# Edits to a nanobody against a winged helix-turn-helix protein

The starting design is a 117-residue nanobody that rests all three binding loops (CDRs) against a winged helix-turn-helix domain-containing protein from Candidatus Thermoplasmatota, possibly represented by just one domain. However plausible, the structures and binding effects described here are computed predictions, not measurements.

Target: MNVTLDVTYKIIRYILQSKNREFTQSEIHKNTGSSLGRINEVVQWLLSRNFVEKTKGKYYVLNPSGILSLFPLYRNMNDLCVYSIQLRGDKDKIIENLPKESVLCLDSALDHYSKYFRSDRICMYHKNPDLIKKRFEPYSGGIIKLEIYKPDMRLSKDQKNGITSKLRTIIDMTCDGKTYVAKDLFEDLWGIKFG

Starting nanobody: EVQLVESGGGLVQPGGSLRLSCVGSGRGVNIFSIGWYRQAPGQEPEFLARIWRSGSTDYADSVKGRFTISRDLAKSTVYLQMDYLKPEDTAVYYCNARFFNRDVEAWGQGTQVTVSS

This is the structural model for those sequences.
């Protein structure tokens, strides 16, 4: 099952964000507009693999880490990185000066959600990397590494105030091979230990 | 929604000192930086100092060496220590919060500082 196809992703996103890890197929239909046939295909696929379970007319997300592990099969953040430079200066001052429509992702989004996470990476989605190139002077040997990623059509619903949502952040971290770095965010989202 | 409240203004003699406080309140919004500005009647607002989440600071040339911005994270308070005050420092002093999204700012109502004999 390709979880990165838009029709499938909408269903998976709803399931992973469901309140108390519980959902019905009717709720998915109402909130995503996806066809009942497609919803049933996705839910039955997850059920057959014990990623979800059915109890008393509702479904429960049993294995969110298993569902997350499907994304790297189809998506690699390294393939989406379109620009990378080294910079000197203060990370927060650089982030404040990013152009409009920048959306922080990966380490930079995780830094927003985690009190103790520290990184010298500035990671963001932007449609026009040339605006970034014009705004910042590269500095060989700089401690800060600025990385620009190619956005997708789903991003507008996967972000708020220029930062990827908690769920999108951990999906991106998983697609970067760094799910463990985001373990506290995982536990915040699903109330269970990562690992 | 974030609300900012300045305090610590007042009347002080030339050469004196004051410490202004900016207290933030509200839920659900991470402040990225806090800055201080001032405005005298009939003049444009003037940037004074800014402090970021990292603790990095920036100062206007006009106040370097006399003004110091600092913070107390436990109290959610940013301070502006003003030393060697001059009559030309007389103004309403405002704190400003910036959030990661540069289109969103919050301003306090201001506190009057008067430097006079």
């Amino acid at each position: 099952m390709n979880v990165t196809l838009d029709v499938t992703y909408k269903i998976i996103r709803y399931i992973l964000q469901s309140k108390n890890r519980e959902f019905t197929q009717s709720e998915i239909h109402k909130n995503t507009g996806s066809s009942l046939g497609r919803i049933n295909e996705v839910v039955q696929w997850l059920l057959s693999r014990n990623f979800v379970e059915k109890t008393k007319g509702k479904y429960y997300v049993l294995n969110p880490s298993g569902i997350l592990s499907l994304f790297p099969l189809y998506r690699n953040m390294n393939d989406l990185c379109v620009y990378s430079i080294q910079l000197r200066g203060d990370k927060d001052k650089i982030i404040e000066n990013l152009p409009k429509e920048s959306v922080l992702c990966l380490d930079s989004a995780l830094d927003h959600y985690s009190k103790y996470f520290r990184s010298d990476r500035i990671c963001m989605y932007h449609k026009n990397p040339d605006l970034i190139k014009k705004r910042f002077e590269p500095y060989s040997g700089g401690i800060i590494k600025l990385e620009i990623y190619k956005p997708d059509m789903r991003l507008s619903k996967d972000q708020k105030n220029g930062i990827t949502s908690k769920l999108r952040t951990i999906i991106d971290m998983t697609c970067d091979g760094k799910t463990y770095v985001a373990k506290d965010l995982f536990e915040d989202l699903w109330g269970i230990k990562f690992g | 929604e974030v609300q900012l409240v300045e305090s610590g203004g007042g009347l002080v003699q030339p050469g004196g000192s004051l410490r202004l406080s900016c207290v933030g309140s509200g839920r659900g919004v991470n402040i990225f930086s806090i800055g201080w500005y001032r405005q005298a009647p009939g003049q444009e607002p003037e940037f004074l100092a800014r402090i970021w989440r990292s603790g990095s600071t920036d100062y206007a040339d006009s106040v370097k060496g006399r003004f110091t911005i600092s913070r107390d994270l436990a109290k959610s308070t940013v301070y502006l220590q003003m030393d060697y005050l001059k009559p030309e420092d007389t103004a309403v002093y405002y704190c400003n919060a910036r959030f990661f999204n540069r289109d969103v700012e919050a301003w306090g109502q201001g506190t009057q500082v008067t430097v006079s004999s």

Numbering is sequential along each chain, not by an antibody scheme. The binder's Phe32 (CDR1) and Trp52 (CDR2) lie against a target helix bearing Asp92, Lys93, Ile95 and Glu96, while Phe100 (CDR3) reaches target Ile95, Leu104 and Gly162. Binder Arg53, Arg98 and Asp103 form salt bridges with target Asp111, Glu96 and Lys100, respectively. Each design edits the incumbent, the best design so far, and is compared with it.

Design 1. The edits are tryptophan 52 to tyrosine, arginine 98 to aspartate and asparagine 101 to histidine. Trp52 touches target Asp92, Lys93 and Glu96, Arg98 pairs with Glu96, and Asn101 grazes Asn161. Predicted binding is much weaker, and the starting design stays. The complex cannot be modelled reliably. Aspartate facing the acidic Glu96 plausibly turns attraction into repulsion.

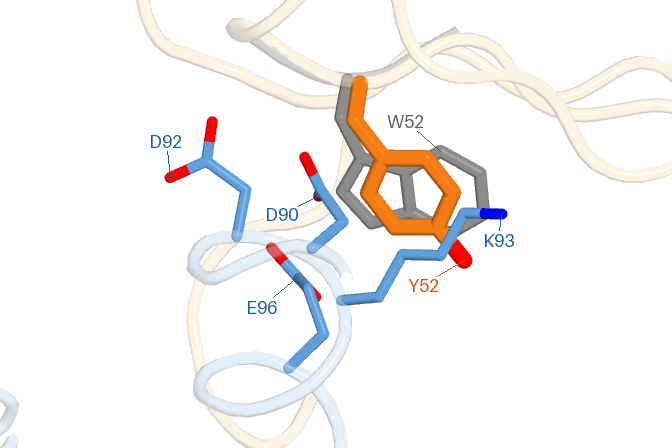
Tryptophan 52 to tyrosine near target Asp92, Lys93 and Glu96, with the old side chain gray, the new orange and target residues blue. Here and below, any dashes link polar atoms that lie close in one sampled model; a bond that most other predictions lack is treated as absent in the text.

Design 2. Arginine 53 to histidine alters the partner of target Asp111, and phenylalanine 100 to tyrosine alters the ring against Ile95, Leu104 and Gly162. This is a better predicted binder and becomes the incumbent. His53 hydrogen-bonds to the backbone of target His112. Tyr100 also bonds to His112, touches Ile163 and makes a backbone hydrogen bond with Asn161. Together these probably outweigh the lost salt bridge.

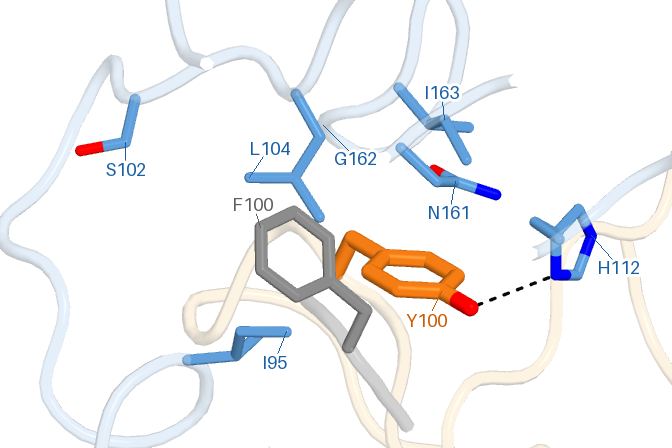
Phenylalanine 100 to tyrosine among target Leu104, His112, Asn161 and Ile163.

Design 3. Phenylalanine 32 to serine accompanies serine 56 to proline. Phe32 covers target Asp92, Ile95 and Glu96, and Ser56 now hydrogen-bonds to Asp92. Predicted binding is greatly reduced, so both are dropped. No dependable placement emerges. Serine may leave the helix uncovered, and proline cannot donate a hydrogen bond.

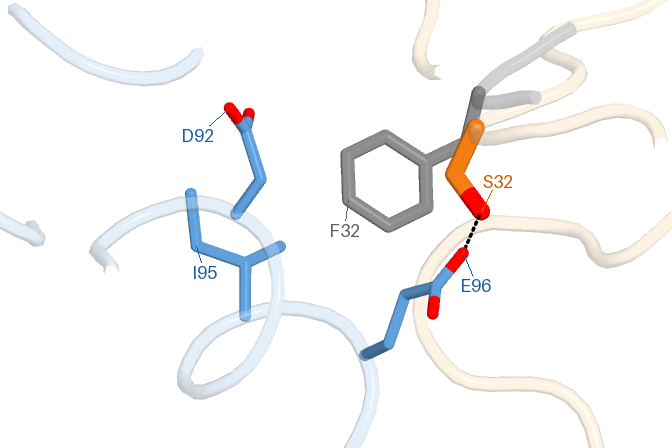
Phenylalanine 32 to serine beside target Asp92, Ile95 and Glu96.

Design 4. The edits are serine 54 to phenylalanine and arginine 102 to alanine. Ser54 hydrogen-bonds to target Asp92, while Arg102 bonds to the Glu96 backbone and sits near the like-charged Arg135. The design is predicted to bind worse and is not kept. Phe54 touches target Lys91, Asp92, Ile95 and Asp111, but Ala102 makes no lasting contact. His53 loses its bond to target His112, perhaps because the bulky neighboring ring rearranges CDR2.

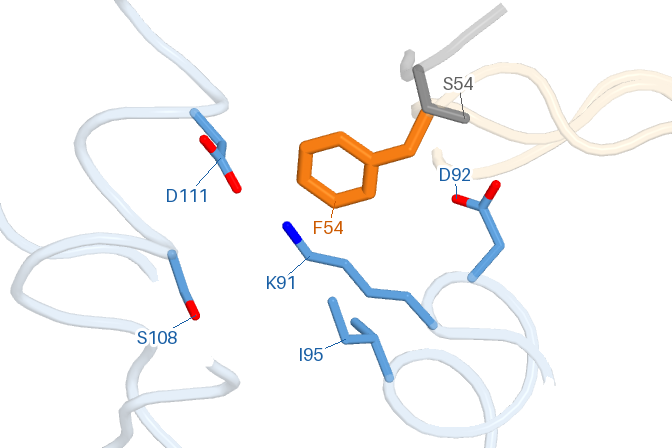
Serine 54 to phenylalanine near target Lys91, Asp92, Ile95 and Asp111.

Design 5. Glycine 28 to aspartate changes a residue that brushes target Lys160, and phenylalanine 99 to methionine changes one resting on Asn161. The modelled interface deteriorates sharply, and the incumbent stands. Asp28 finds no stable partner, while Met99 touches target Asn161 and Ile163. The binder moves, and its Asn30 loses hydrogen bonds to target His112 and Lys160. Either edit could cause that displacement.

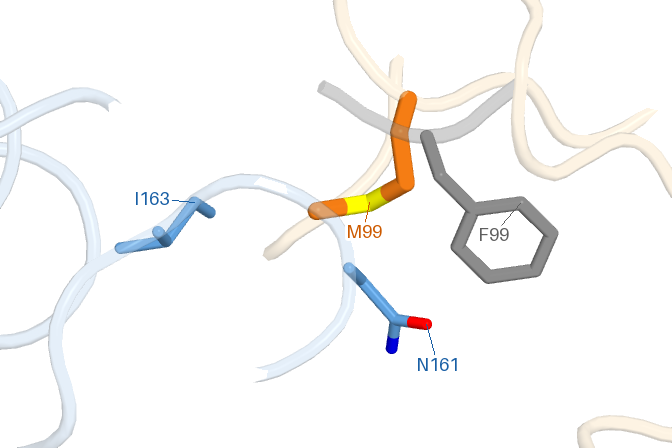
Phenylalanine 99 to methionine beside target Asn161 and Ile163.

Design 6. Serine 54 to isoleucine is paired with aspartate 103 to asparagine. The old residues meet target Asp92 and Lys100, respectively. The result is a much poorer predicted binder and is discarded. Its position on the target is uncertain. A likely cost is offering a hydrophobic side chain to a carboxylate that had a hydroxyl partner.

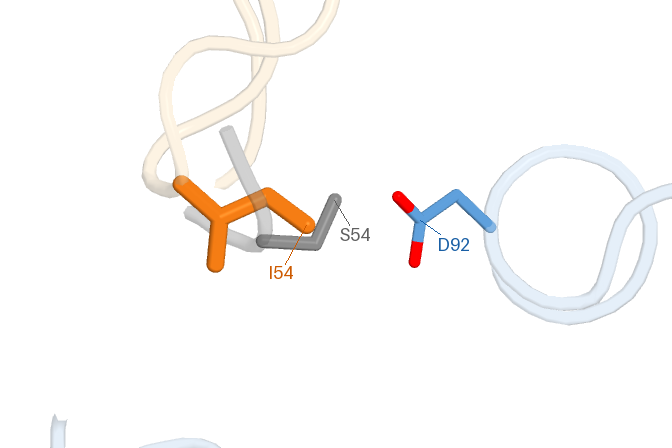
Serine 54 to isoleucine beside target Asp92.

Design 7. Tryptophan 52 to tyrosine is combined with arginine 102 to proline. Both old residues hydrogen-bond to target Glu96, and Trp52 also touches Asp92 and Lys93. Predicted binding is stronger, and both edits are carried forward. Tyr52 bonds to Lys93 as well as Glu96, consistent with a hydroxyl that can both accept and donate. Pro102 leans on target Lys100, and removing arginine may relieve repulsion from Arg135. In hindsight, the other two edits probably account for design 1.

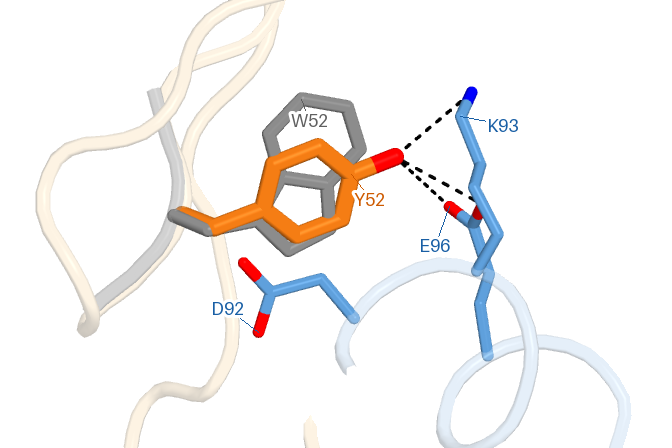
Tryptophan 52 to tyrosine against target Asp92, Lys93 and Glu96.

Design 8. The edits are phenylalanine 99 to tyrosine and aspartate 103 to glutamine. Phe99 contacts target Asn161, and Asp103 forms a salt bridge with Lys100. Predicted binding is much weaker, and neither is retained. Tyr99 adds a hydrogen bond to the Asn161 backbone, but Gln103 disengages. The binder repositions, pulling its Asn30 from target His112 and Ile163, so the new bond may come at the expense of overall fit.

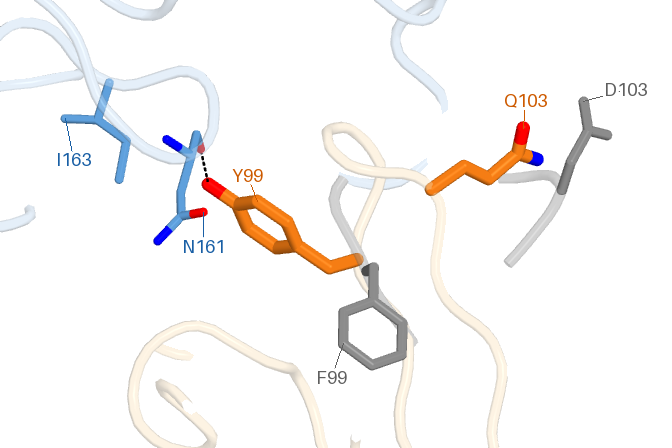
Phenylalanine 99 to tyrosine and aspartate 103 to glutamine, with target Asn161 and Ile163 and the old binder superposed on the new pose.

Design 9. Phenylalanine 32 to histidine accompanies tyrosine 100 to tryptophan. Phe32 lies on the target's Asp92–Glu96 helix, and Tyr100 sits among Ile95, Leu104 and Ile163, bonding to His112 and Asn161. The design is predicted to bind far worse and is set aside. His32 hydrogen-bonds to target Asp92 and Glu96, but Trp100 keeps only side-to-side contact with Ile95, Leu104 and Ile163, and Tyr52 and His53 lose bonds too. The larger ring may fit poorly.

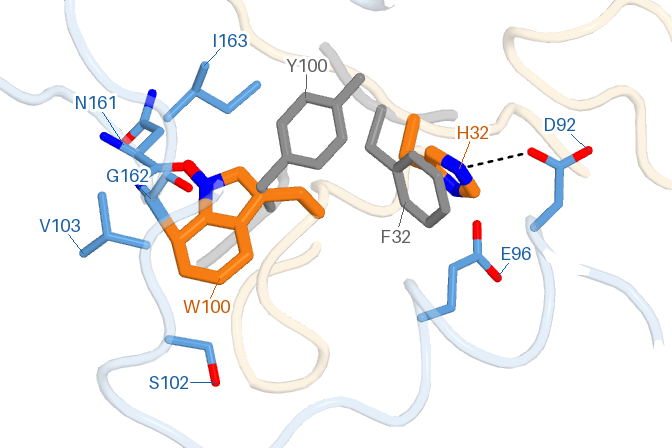
Tyrosine 100 to tryptophan and phenylalanine 32 to histidine, with target Asp92, Glu96, Asn161 and Ile163.

Design 10. Phenylalanine 32 to isoleucine and tyrosine 100 to leucine replace two rings that both touch target Ile95. Predicted binding is greatly reduced, leaving the incumbent in place. No convincing complex forms. Branched aliphatic side chains probably cover these surfaces less well, and leucine cannot hydrogen-bond to target His112.

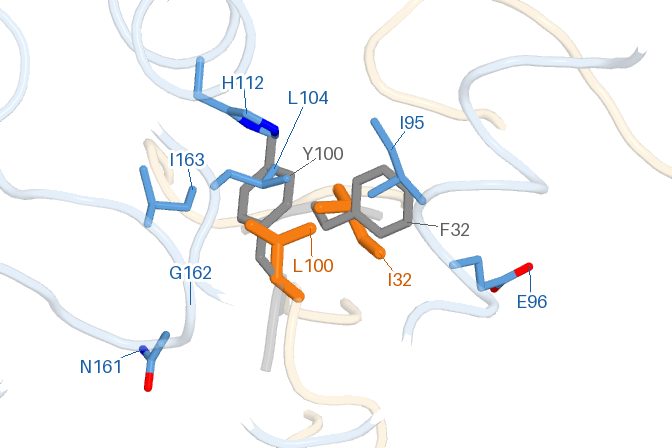
Tyrosine 100 to leucine and phenylalanine 32 to isoleucine, with target Ile95, Glu96, Leu104 and His112.

Design 11. The edits are asparagine 30 to glycine, phenylalanine 32 to histidine and aspartate 103 to serine. Asn30 hydrogen-bonds to target His112, Phe32 covers Asp92, Ile95 and Glu96, and Asp103 pairs with Lys100. The modelled interface improves, making this the incumbent. His32 preserves the ring's contacts and bonds to Asp92. Gly30 and Ser103 hardly reach the target, but binder Val29 now touches Lys160 and makes a backbone hydrogen bond to Asn161, perhaps because glycine lets CDR1 settle closer. With His32 tolerated here, tryptophan is the likelier liability in design 9.

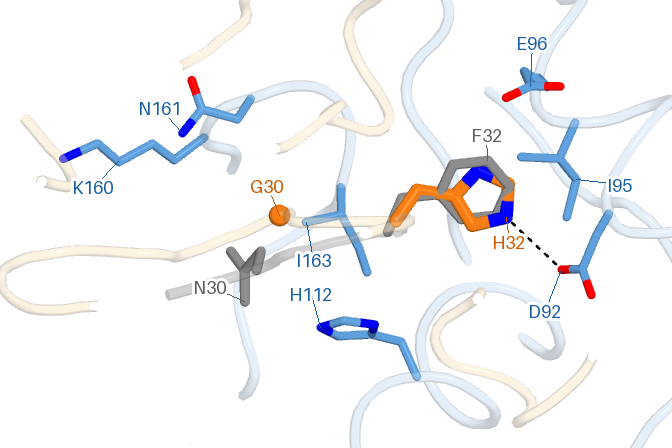
Phenylalanine 32 to histidine and asparagine 30 to glycine, with target Asp92, His112, Lys160 and Asn161.

Design 12. Isoleucine 31 to asparagine, histidine 53 to tyrosine and serine 54 to proline come together. Ile31 skims target His112, His53 bonds to its backbone, and Ser54 bonds to Asp92. This is a far poorer predicted binder and is not adopted. The model settles on no reliable arrangement, possibly because two adjacent CDR2 hydrogen bonds are disturbed at once.

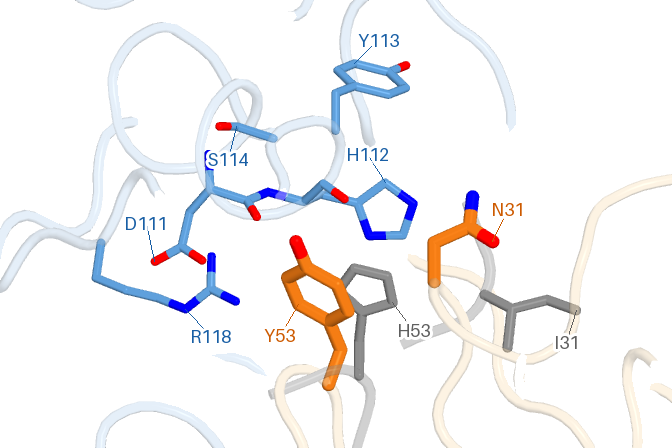
Histidine 53 to tyrosine and isoleucine 31 to asparagine near target Asp111 and His112, with the variant superposed on the earlier pose.

Design 13. The edits are tyrosine 52 to glutamate, histidine 53 to asparagine and asparagine 101 to leucine. The old residues hydrogen-bond to target Lys93 and Glu96, His112, and Asn161, respectively. Predicted binding is much weaker, and all are dropped. The binder cannot be placed with confidence. Glutamate between target Asp92 and Glu96 probably meets repulsion, though the other edits may contribute.

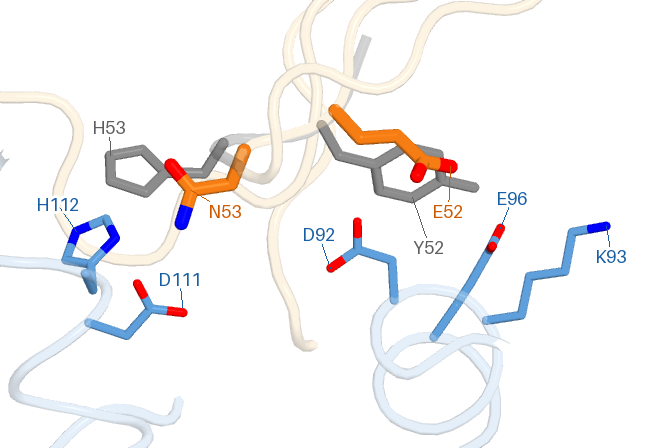
Tyrosine 52 to glutamate and histidine 53 to asparagine, with target Asp92, Lys93, Glu96 and His112.

Design 14. Serine 54 to valine, tyrosine 100 to methionine and proline 102 to threonine change residues contacting target Asp92, His112 and Lys100, respectively. The modelled interface deteriorates greatly, and the incumbent remains. Val54 touches Asp92 without bonding, and Thr102 makes only glancing contacts. Met100 retains hydrophobic contacts but bonds to neither target His112 nor Asn161, suggesting that filling this space is not enough.

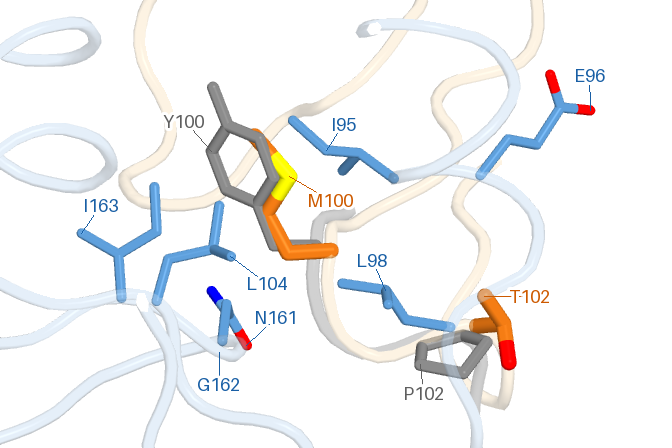
Tyrosine 100 to methionine and proline 102 to threonine, with target Ile95, Glu96, Leu104 and Ile163.

Design 15. Tyrosine 52 to serine accompanies phenylalanine 99 to leucine. Tyr52 spans target Asp92, Lys93 and Glu96, and Phe99 rests against Asn161. The design is predicted to bind much worse and is discarded. No trustworthy binding geometry results. Serine keeps a hydroxyl but probably lacks the reach and surface of tyrosine.

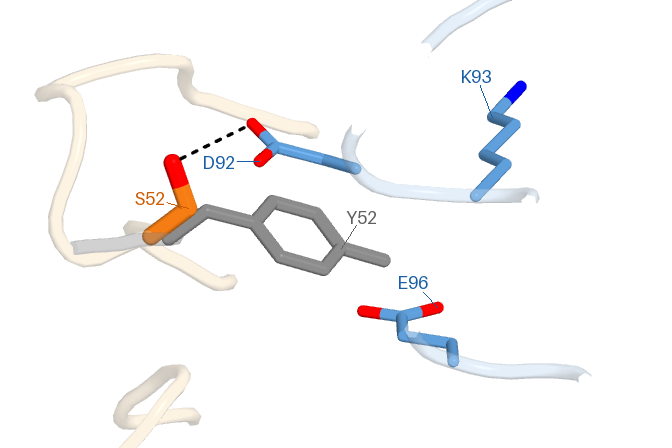
Tyrosine 52 to serine near target Asp92, Lys93 and Glu96.

Design 16. The edits are serine 54 to proline and valine 104 to phenylalanine. Ser54 hydrogen-bonds to target Asp92, and Val104 lightly touches Asn161. Predicted binding is greatly reduced, so neither is kept. Phe104 makes fuller contact with Asn161, while Pro54 only rests against Asp92. The missing hydrogen bond is a plausible cause, though the contacts do little to explain so large a loss.

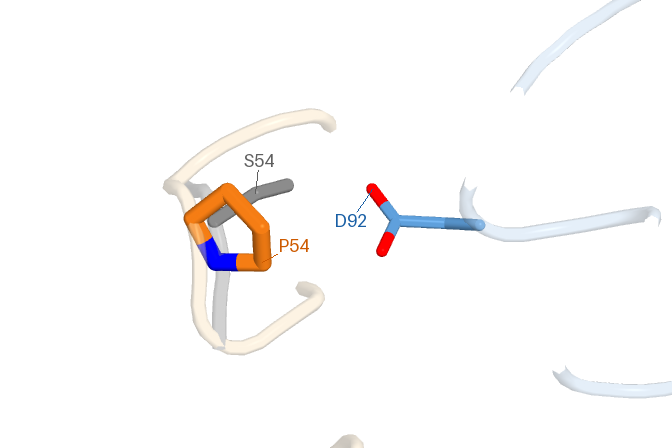
Serine 54 to proline beside target Asp92.

The overall best is design 11, which accumulates the edits of designs 2, 7 and 11. It has a confidently modelled interface and is a far better predicted binder than the start.

Final nanobody: EVQLVESGGGLVQPGGSLRLSCVGSGRGVGIHSIGWYRQAPGQEPEFLARIYHSGSTDYADSVKGRFTISRDLAKSTVYLQMDYLKPEDTAVYYCNARFYNPSVEAWGQGTQVTVSS

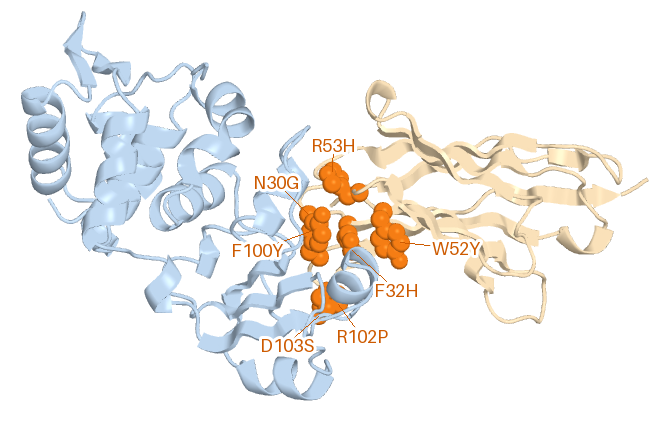
The final complex, with the target pale blue, the binder pale orange and side chains that differ from the start as orange spheres.

Since edits always came in groups, preferences at single positions are inferences. Against the target's charged helix, the predictions favor rings that also hydrogen-bond: binder His32 to Asp92, and Tyr52 to Lys93 and Glu96. Binder Ser54 adds a small donor for Asp92, while Arg98 and Asp58 supply opposite charges for Glu96 and Lys93. Around target His112, they favor histidine at binder position 53 and tyrosine at 100, which combines hydrophobic contact with a hydrogen bond. The target's Lys160–Asn161 loop is held by binder Val29, Phe99 and the backbones of Tyr100 and Asn101. Glycine at 30, proline at 102 and serine at 103 are accommodated, and the salt bridges to target Asp111 and Lys100 appear dispensable.

The predictions disfavor designs with acidic residues at binder positions 52 or 98, nonaromatic residues at 32, 52, 99 or 100, tyrosine at 53 or 99, tryptophan at 100, and hydrophobic residues or proline at 54.